# Fitting an antibody to a Brevibacillus SET domain protein

The site on this SET domain-containing protein from Brevibacillus mixes aromatic rings with asparagine side chains and exposed backbone. A binder has to cover the rings with nonpolar surface while offering hydrogen bonds to the polar groups that it cuts off from water.

Target sequence: MLRIEYIEGKGRGVIAAKNIKQGTIIERSPVIVIPQNEIPYIFNTVLINYSFSWGSNETAIALGCGSLYNHSYHPNATYYTRIDDMCIVFQALENIQAGQEITIDYGWHPNAFVWE

Starting antibody Fv: VH: QVQLQQSDAELVKPGASVKISCKASGYGLRFLGMHWAKQKPEQGLEWIGYILAHLGMLKYNEKFKGKATLTADKSSSTAYMQLNSLTSEDSAVYFCKRIAGEHWGQGTTLTVSS VL: DIQMTQSPASLSVSVGETVTITCRASENAEGLVAWYQQKQGKSPQLLVYAASNLADGVPSRFSGSGSGTQYSLKINSLQSEDFGSYYCQHLWKPPYTFGGGTRLEIK

Co-folded model of the target and the binder:
Amino acid sequence: MLRIEYIEGKGRGVIAAKNIKQGTIIERSPVIVIPQNEIPYIFNTVLINYSFSWGSNETAIALGCGSLYNHSYHPNATYYTRIDDMCIVFQALENIQAGQEITIDYGWHPNAFVWE
Amino acid sequence: QVQLQQSDAELVKPGASVKISCKASGYGLRFLGMHWAKQKPEQGLEWIGYILAHLGMLKYNEKFKGKATLTADKSSSTAYMQLNSLTSEDSAVYFCKRIAGEHWGQGTTLTVSS
Amino acid sequence: DIQMTQSPASLSVSVGETVTITCRASENAEGLVAWYQQKQGKSPQLLVYAASNLADGVPSRFSGSGSGTQYSLKINSLQSEDFGSYYCQHLWKPPYTFGGGTRLEIK
Repeated sequence: MLRIEYIEGKGRGVIAAKNIKQGTIIERSPVIVIPQNEIPYIFNTVLINYSFSWGSNETAIALGCGSLYNHSYHPNATYYTRIDDMCIVFQALENIQAGQEITIDYGWHPNAFVWE
Repeated sequence: QVQLQQSDAELVKPGASVKISCKASGYGLRFLGMHWAKQKPEQGLEWIGYILAHLGMLKYNEKFKGKATLTADKSSSTAYMQLNSLTSEDSAVYFCKRIAGEHWGQGTTLTVSS
Repeated sequence: DIQMTQSPASLSVSVGETVTITCRASENAEGLVAWYQQKQGKSPQLLVYAASNLADGVPSRFSGSGSGTQYSLKINSLQSEDFGSYYCQHLWKPPYTFGGGTRLEIK
């Protein structure tokens, strides 16, 4: 269903290998959770670049393709965490054609950012 | 291979504002995390803060709260630092540096002169 | 906040000598200390990360050491291209403060 390709200007990204219907669960990515007290050790490493927020004060690395989806302000997919299942679920917001990049909104906006 | 290109040197009057840009090339938006630093000849390097765009995280050195505002535009792979209410104490070279990378921008010289 | 006290502030030495620059952190920095070299008019360049790991392309005459609150950069058999400024920085918890710098000059 998915393949990883280099995308000019974006690095690696996730491409639909076949047509994906709106509402389809694209991937259920298991996570490795980084506890709050370990975040300072990884913050200035490559791992931070692949991280998701997890719970109230942790971060997580998503396995499979989970940490490789690129951002768009007009995404064709969404994601949500399943804390009890230790996974992040990626789901199509619209029909996605084979060969299209699958993108998510990382959720970054100026108003969203204070973790204090 | 990641490269950081900062905007050109600025000569401005006291009280003005300036917005310094730092454009990343070679990788996509997920890697747009930046530290910012100030360097005056007499005072060495000072850490200003970071922005980590894909997690929406910001942190400022308390010394620079109210002076500096960090933003990013993920669609253009560009981080920005705005400096407000400029005084001669703000005259310095300003650097961007990738979080978790070795690469620094080339520096942007700001001169605040009446 | 962790303050980094770097010494000496300047040093005048000859090619071939061995130099040690130190940084003391006001609190445990957990080994997350970087060292940079800066040539006049240029950006800083990473030499050492996580106290003791040499960055790619850095000559083996450079070495870093330390843990807790005490960190050092050592340059064995100094070469003419090693003259410039050196800075430590902790990368544990923000603010990620720098040491005051060391200017290394030819005698």

The structures and binding effects here are model predictions, and experiments might show something different. Numbering runs sequentially along each chain.

## The heavy-chain loops and CDR-L3

Design 1 combines heavy-chain Arg30Lys in CDR-H1 with Ala53Gln and Gly56Leu in CDR-H2, and is disfavored by the calculation relative to the start. Arg30 lies against target Tyr50 and hydrogen-bonds to Tyr106 and the Ser67 backbone. Lysine touches both tyrosines but makes neither bond, suggesting that charge alone cannot replace arginine's branched hydrogen-bond donor. Leu56 reaches target Ala112 and Phe113, while Gln53 finds no lasting partner.

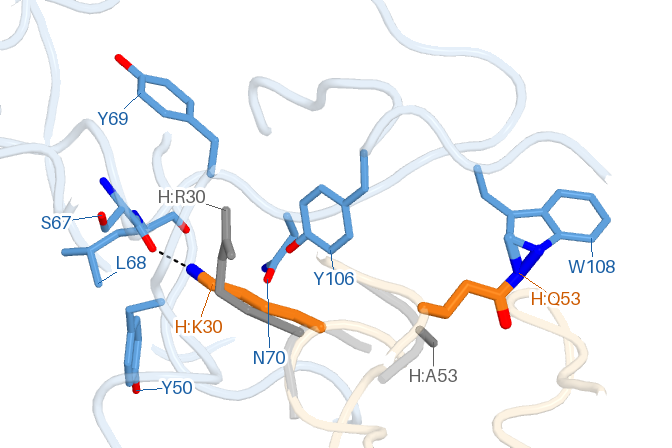
Heavy-chain Arg30Lys and Ala53Gln near target Tyr50, Ser67, Tyr106 and Trp108, with old side chains gray, new ones orange and target residues blue. Only one of the repeated predictions is pictured each time, with dashes for its possible hydrogen bonds; the text goes by what most predictions agree on, which may be fewer bonds.

Design 2 makes heavy-chain Arg30Ser and His54Thr with light-chain Leu91Gln, and is predicted to destabilize the complex strongly. Originally, His54 in CDR-H2 bonds to the target Ile48 backbone and Leu91 in CDR-L3 rests on target Asn44. The shorter heavy-chain residues may not reach their partners, but the variant cannot be placed reliably.

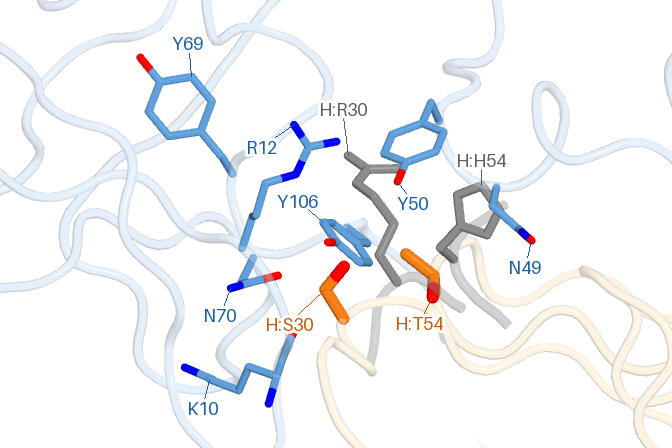
Heavy-chain Arg30Ser and His54Thr, overlaid on the earlier pose, near target Asn49, Tyr50 and Tyr106.

Design 3 pairs heavy-chain Tyr27Asn in CDR-H1 with Ala100Tyr in CDR-H3. The predicted effect is negative. Alanine sits against target Asn44 and Thr45, and tyrosine adds Val46, but the antibody shifts and heavy-chain Arg30, His35 and His54 lose hydrogen bonds. The ring may be too bulky here. Asn27 only grazes the target.

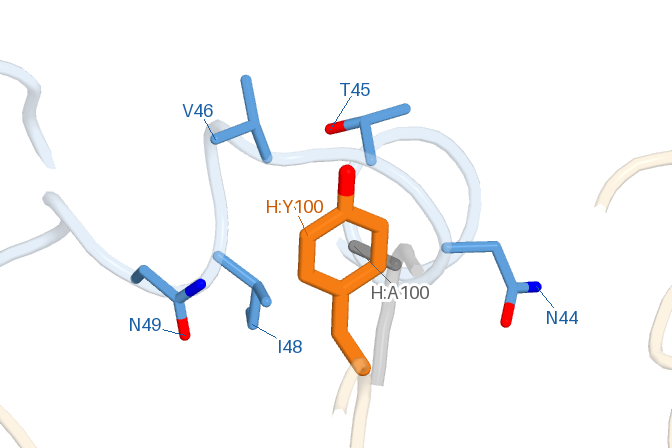
Heavy-chain Ala100Tyr beside target Asn44, Thr45 and Val46.

Design 4, with heavy-chain Arg30Val and Leu58Met plus light-chain Tyr96Ser, is computed to be highly unfavorable. Its binding geometry is uncertain, but the mutations remove arginine's polar tip and the CDR-L3 ring that meets target Phe43. Leu58 in CDR-H2 has only a glancing contact with target Phe113 to lose.

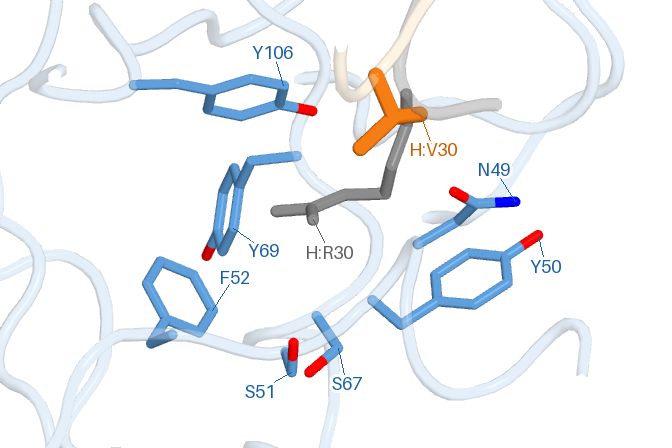
Heavy-chain Arg30Val among target Tyr50, Ser67 and Tyr106.

In design 5, heavy-chain Gly28Lys and light-chain Leu91Thr are expected to reduce affinity sharply. Gly28 in CDR-H1 skims target Gly11, where lysine might not fit, and threonine may cover target Asn44 less well than leucine. No dependable structure is available to check either idea.

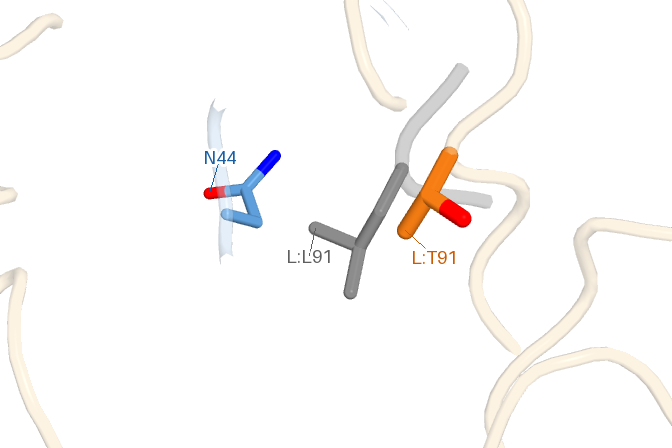
Light-chain Leu91Thr, overlaid on the earlier pose, beside target Asn44.

Design 6 joins heavy-chain Leu55Phe to light-chain Tyr96Ser, and the calculation strongly disfavors it. Leu55 in CDR-H2 originally fits against target Ser51 and Phe52. A rigid ring could crowd that spot while serine uncovers target Phe43, although the new arrangement is unresolved.

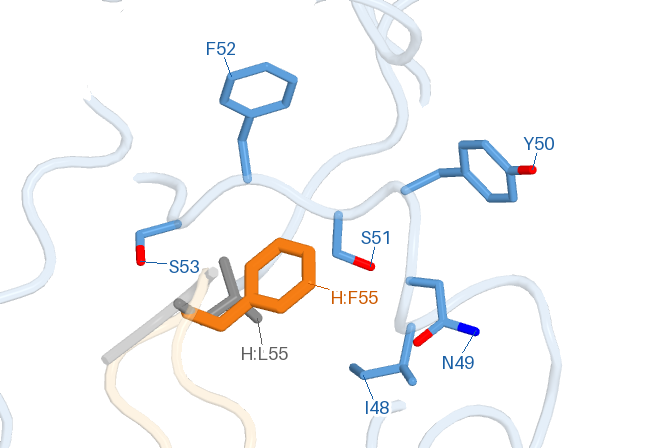
Heavy-chain Leu55Phe, overlaid on the earlier pose, near target Ser51 and Phe52.

## Around target Phe43 and Asn44

Design 7 makes heavy-chain Tyr50Phe and Leu52Ile, both in CDR-H2, and is computed to be unfavorable. Both positions still touch target Phe43, and Phe50 adds Trp115. However, isoleucine loses leucine's contact with target Ile48, and heavy-chain His35 loses its bond to Asn44. Even conservative changes appear able to disturb this fit, and the start remains the best design so far.

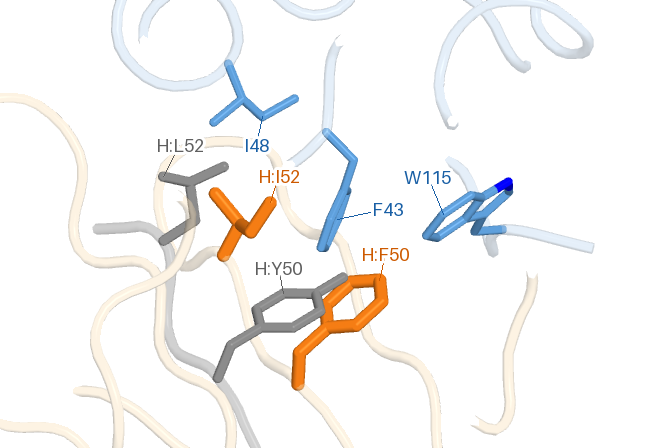
Heavy-chain Leu52Ile and Tyr50Phe with target Phe43, Ile48 and Trp115.

Design 8 carries heavy-chain Tyr27Asn and Ala100Gly with light-chain Gly31Asp, and is predicted to stabilize the complex. Gly100 eases away from target Asn44 and Thr45, and the neighboring Ile99 backbone gains a hydrogen bond to target Asn49, perhaps because glycine lets the loop settle. Asn27 bonds to target Tyr6, whereas the old tyrosine has no steady partner. Asp31 in CDR-L1 stays clear of the target. Design 3 also contains Tyr27Asn, so that mutation is no guarantee of a gain. All three mutations are carried forward.

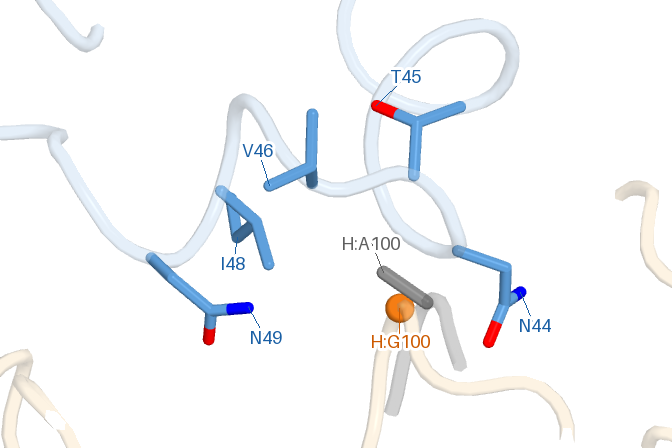
Heavy-chain Ala100Gly beside target Asn44, Thr45 and Asn49.

Design 9 adds heavy-chain Arg30Tyr and His35Phe plus light-chain Tyr96Ser, with a strongly negative predicted effect. Phenylalanine cannot reproduce the bond from His35 in CDR-H1 to target Asn44, and the arginine and the light-chain ring are removed as well. The model finds no trustworthy placement, leaving these possible causes unseparated.

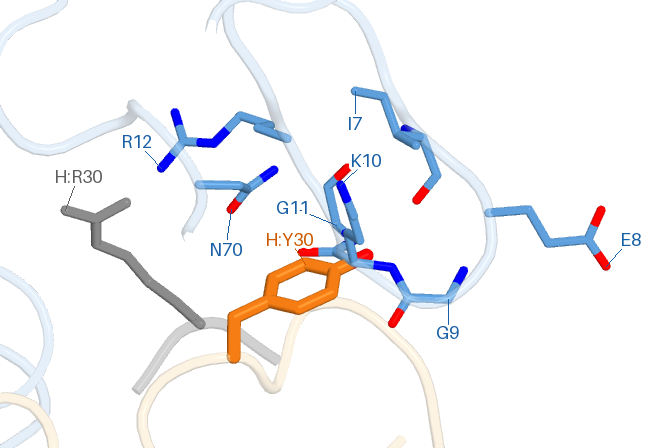
Heavy-chain Arg30Tyr, overlaid on the earlier pose, near target Lys10, Arg12 and Asn70.

## CDR-H1 and the rim of the site

Design 10 introduces heavy-chain Leu29Ser and Leu58Ile into design 8 and is favored by the calculation. Position 29 only brushes the target before and after, and position 58 makes no lasting contact, so their own contacts do not explain the result. The effect may be indirect: heavy-chain Lys59 gains a salt bridge to target Glu116, and heavy-chain Arg30 trades target Leu68 for Phe52. This becomes the best design so far.

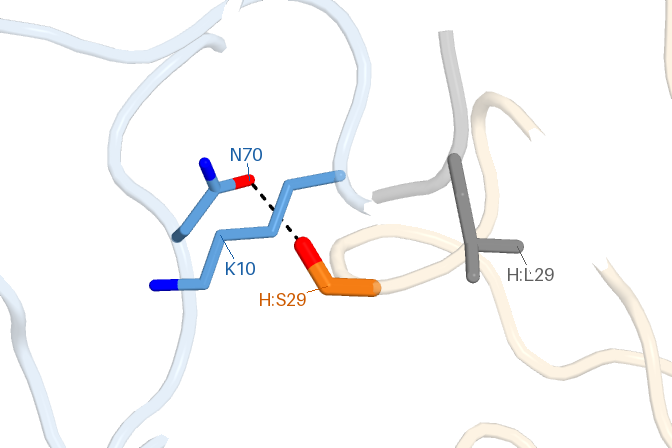
Heavy-chain Leu29Ser near target Lys10 and Asn70, with the old binder overlaid on the new pose.

Design 11 makes the heavy-chain reversions Asn27Tyr and Ile58Leu along with light-chain Glu30Gly. The predicted effect is about neutral. Glycine gives up the hydrogen bond from Glu30 in CDR-L1 to target Tyr41, and neither restored residue holds the target. These side chains may matter little here, or their effects may cancel. Design 10 is retained.

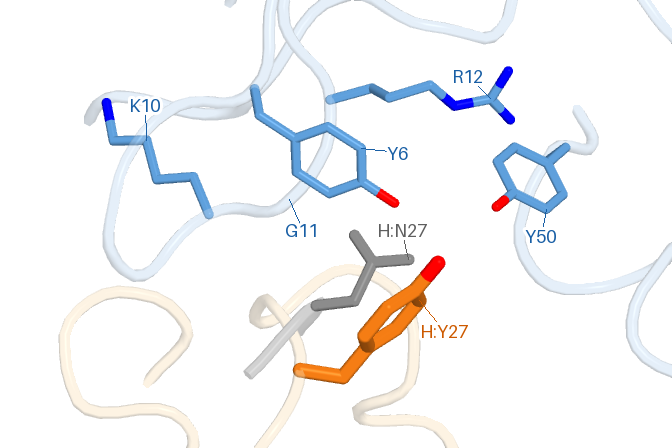
Heavy-chain Asn27Tyr near target Tyr6, Lys10 and Arg12.

Design 12, with heavy-chain Arg30Leu, Gly56Ile and Lys59Tyr, is expected to reduce affinity. Arg30 in the parent bonds to the target Ser51 backbone and lies against Phe52 and Tyr106, whereas leucine meets Lys10 and Asn70. Ile56 and Tyr59 contact target Trp108 and Trp115, respectively, but the salt bridge disappears. The added nonpolar contact apparently fails to repay the polar losses.

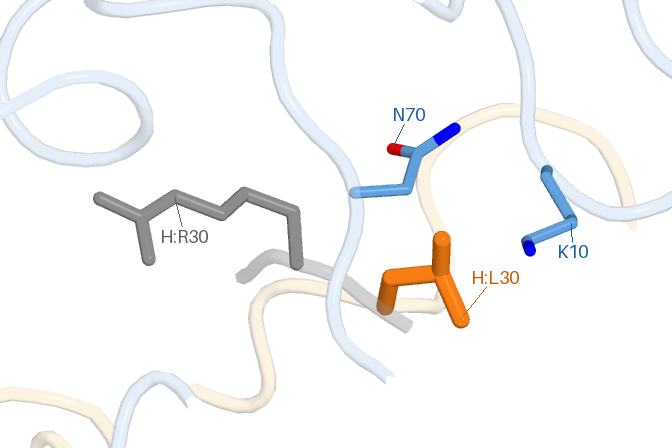
Heavy-chain Arg30Leu near target Lys10 and Asn70, with the old binder overlaid on the new pose.

## Around target Asn49 and Trp115

Design 13 applies heavy-chain Phe31Gly and light-chain Tyr96Phe to design 10, and is computed to be favorable. Where the Phe31 ring in CDR-H1 leans on target Asn49, glycine forms a backbone-to-backbone hydrogen bond, plausibly by allowing a closer approach. Phe96 keeps target Phe43 and adds Trp115, an aromatic setting that suits a ring without a hydroxyl. Heavy-chain Tyr50 and His54 gain bonds to target Trp115 and Ser51, respectively, though the Lys59 salt bridge is lost. Neither mutation can be credited alone, and both are carried forward.

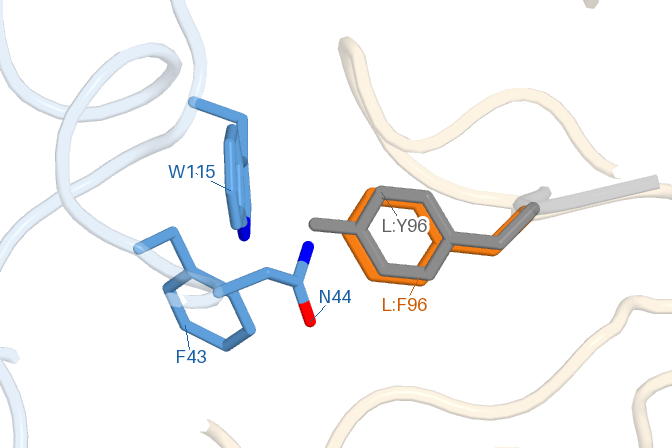
Light-chain Tyr96Phe with target Phe43, Asn44 and Trp115.

Design 14 adds heavy-chain Arg30Val and Ala53Asp and is predicted to destabilize the complex. Valine retains much of arginine's packing and gains a backbone bond to target Asn49, while Asp53 meets target Trp108. However, bonds from heavy-chain Arg30 and His54 to target Ser51, and from Leu55 to target His109, disappear, which may outweigh the gains.

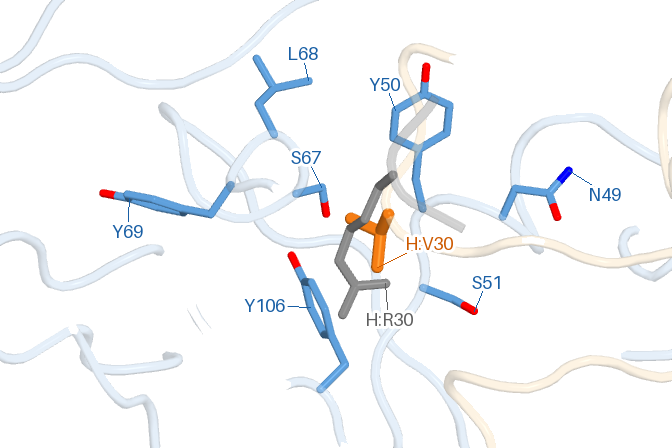
Heavy-chain Arg30Val among target Asn49, Tyr50, Ser51 and Tyr106.

In design 15, heavy-chain Asn27Asp, Gly28Pro and Gly100Arg are expected to reduce affinity greatly. Position 27 lets go of target Tyr6, and Pro28 remains peripheral. Arg100 presses on target Asn44 and Thr45, while heavy-chain His35 and Tyr50 lose their bonds to Asn44 and Trp115. As in design 3, bulk at position 100 may disrupt neighboring bonds.

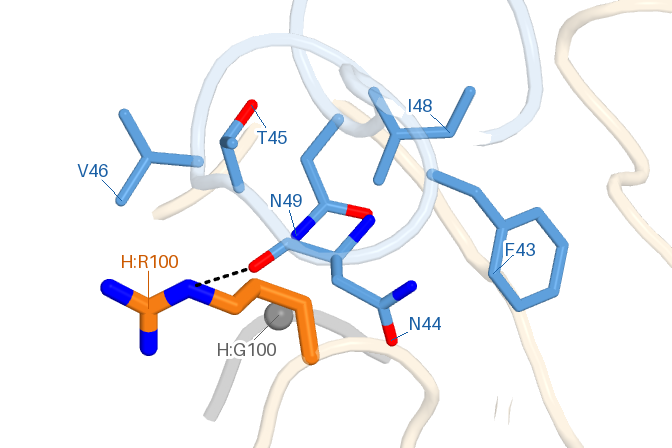
Heavy-chain Gly100Arg beside target Phe43, Asn44 and Thr45.

## CDR-H2 and light-chain position 91

Design 16 combines heavy-chain Leu55Tyr with light-chain Leu91Trp, and the calculation strongly disfavors it against design 13. Tyrosine keeps leucine's partners and adds hydrogen bonds to target Ser51, Thr59 and the Phe52 backbone, while tryptophan still meets target Asn44. These richer contacts do not explain the outcome. One possible cost is the rearrangement of heavy-chain Arg30, which leaves target Ser51 and Phe52 for other backbone partners.

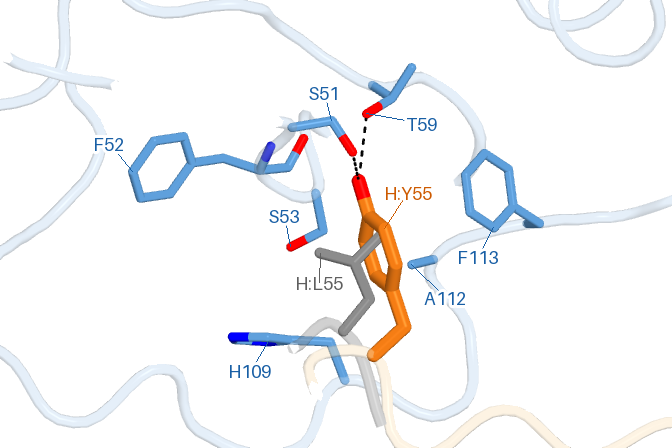
Heavy-chain Leu55Tyr among target Ser51, Phe52, Thr59 and His109.

Design 17 pairs heavy-chain Tyr50His with light-chain Leu91Tyr and is computed to be highly unfavorable. The smaller histidine keeps target Phe43 but loses both packing and hydrogen bonding with Trp115. Tyr91, like leucine, contacts only target Asn44. Bonds from heavy-chain His54 to target Ser51 and from Leu55 to target His109 also vanish, suggesting a loosened CDR-H2.

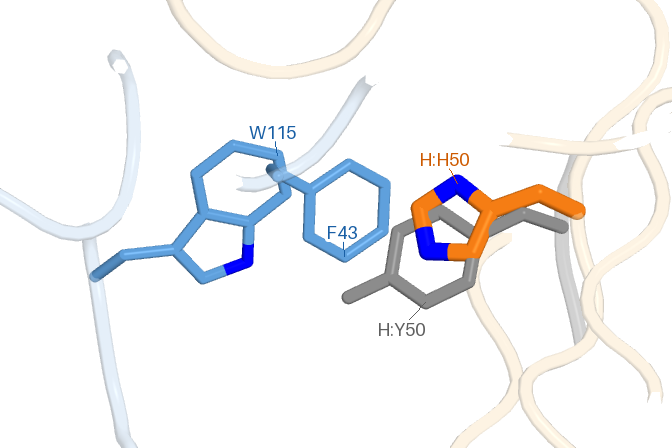
Heavy-chain Tyr50His with target Phe43 and Trp115.

## The whole interface

Design 13 is the best overall and is strongly favored over the start by the calculation. It carries heavy-chain Tyr27Asn, Leu29Ser, Phe31Gly, Leu58Ile and Ala100Gly, with light-chain Gly31Asp and Tyr96Phe. Its interface is modelled with confidence.

Final sequence: VH: QVQLQQSDAELVKPGASVKISCKASGNGSRGLGMHWAKQKPEQGLEWIGYILAHLGMIKYNEKFKGKATLTADKSSSTAYMQLNSLTSEDSAVYFCKRIGGEHWGQGTTLTVSS VL: DIQMTQSPASLSVSVGETVTITCRASENAEDLVAWYQQKQGKSPQLLVYAASNLADGVPSRFSGSGSGTQYSLKINSLQSEDFGSYYCQHLWKPPFTFGGGTRLEIK

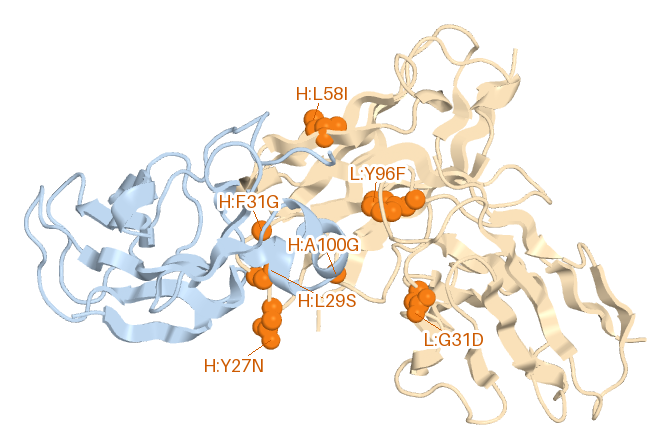
The final complex, with the target pale blue, the binder pale orange and side chains that differ from the start as orange spheres.

The predictions favor aromatic cover for target Phe43 and Trp115, supplied by heavy-chain Tyr50 and light-chain Phe96. Heavy-chain Leu52 and Ile99 add nonpolar packing on Phe43, and light-chain Trp92 covers target Pro40 and Tyr41. For the polar groups, they favor heavy-chain Arg30 at target Ser51 and Tyr106, His54 along the target backbone, and His35 at target Asn44. Glycine at heavy-chain positions 31 and 100 appears to help the antibody backbone bond to target Asn49.

Because mutations come in groups, what to avoid is inferred from recurring patterns. Every design that replaces heavy-chain Arg30 or light-chain Leu91 is disfavored, as is every design with serine at light-chain 96, a ring at heavy-chain 55 or a large residue at heavy-chain 100. At this site, the predictions favor preserving the aromatic contacts and leaving room for backbone hydrogen bonds over adding bulk.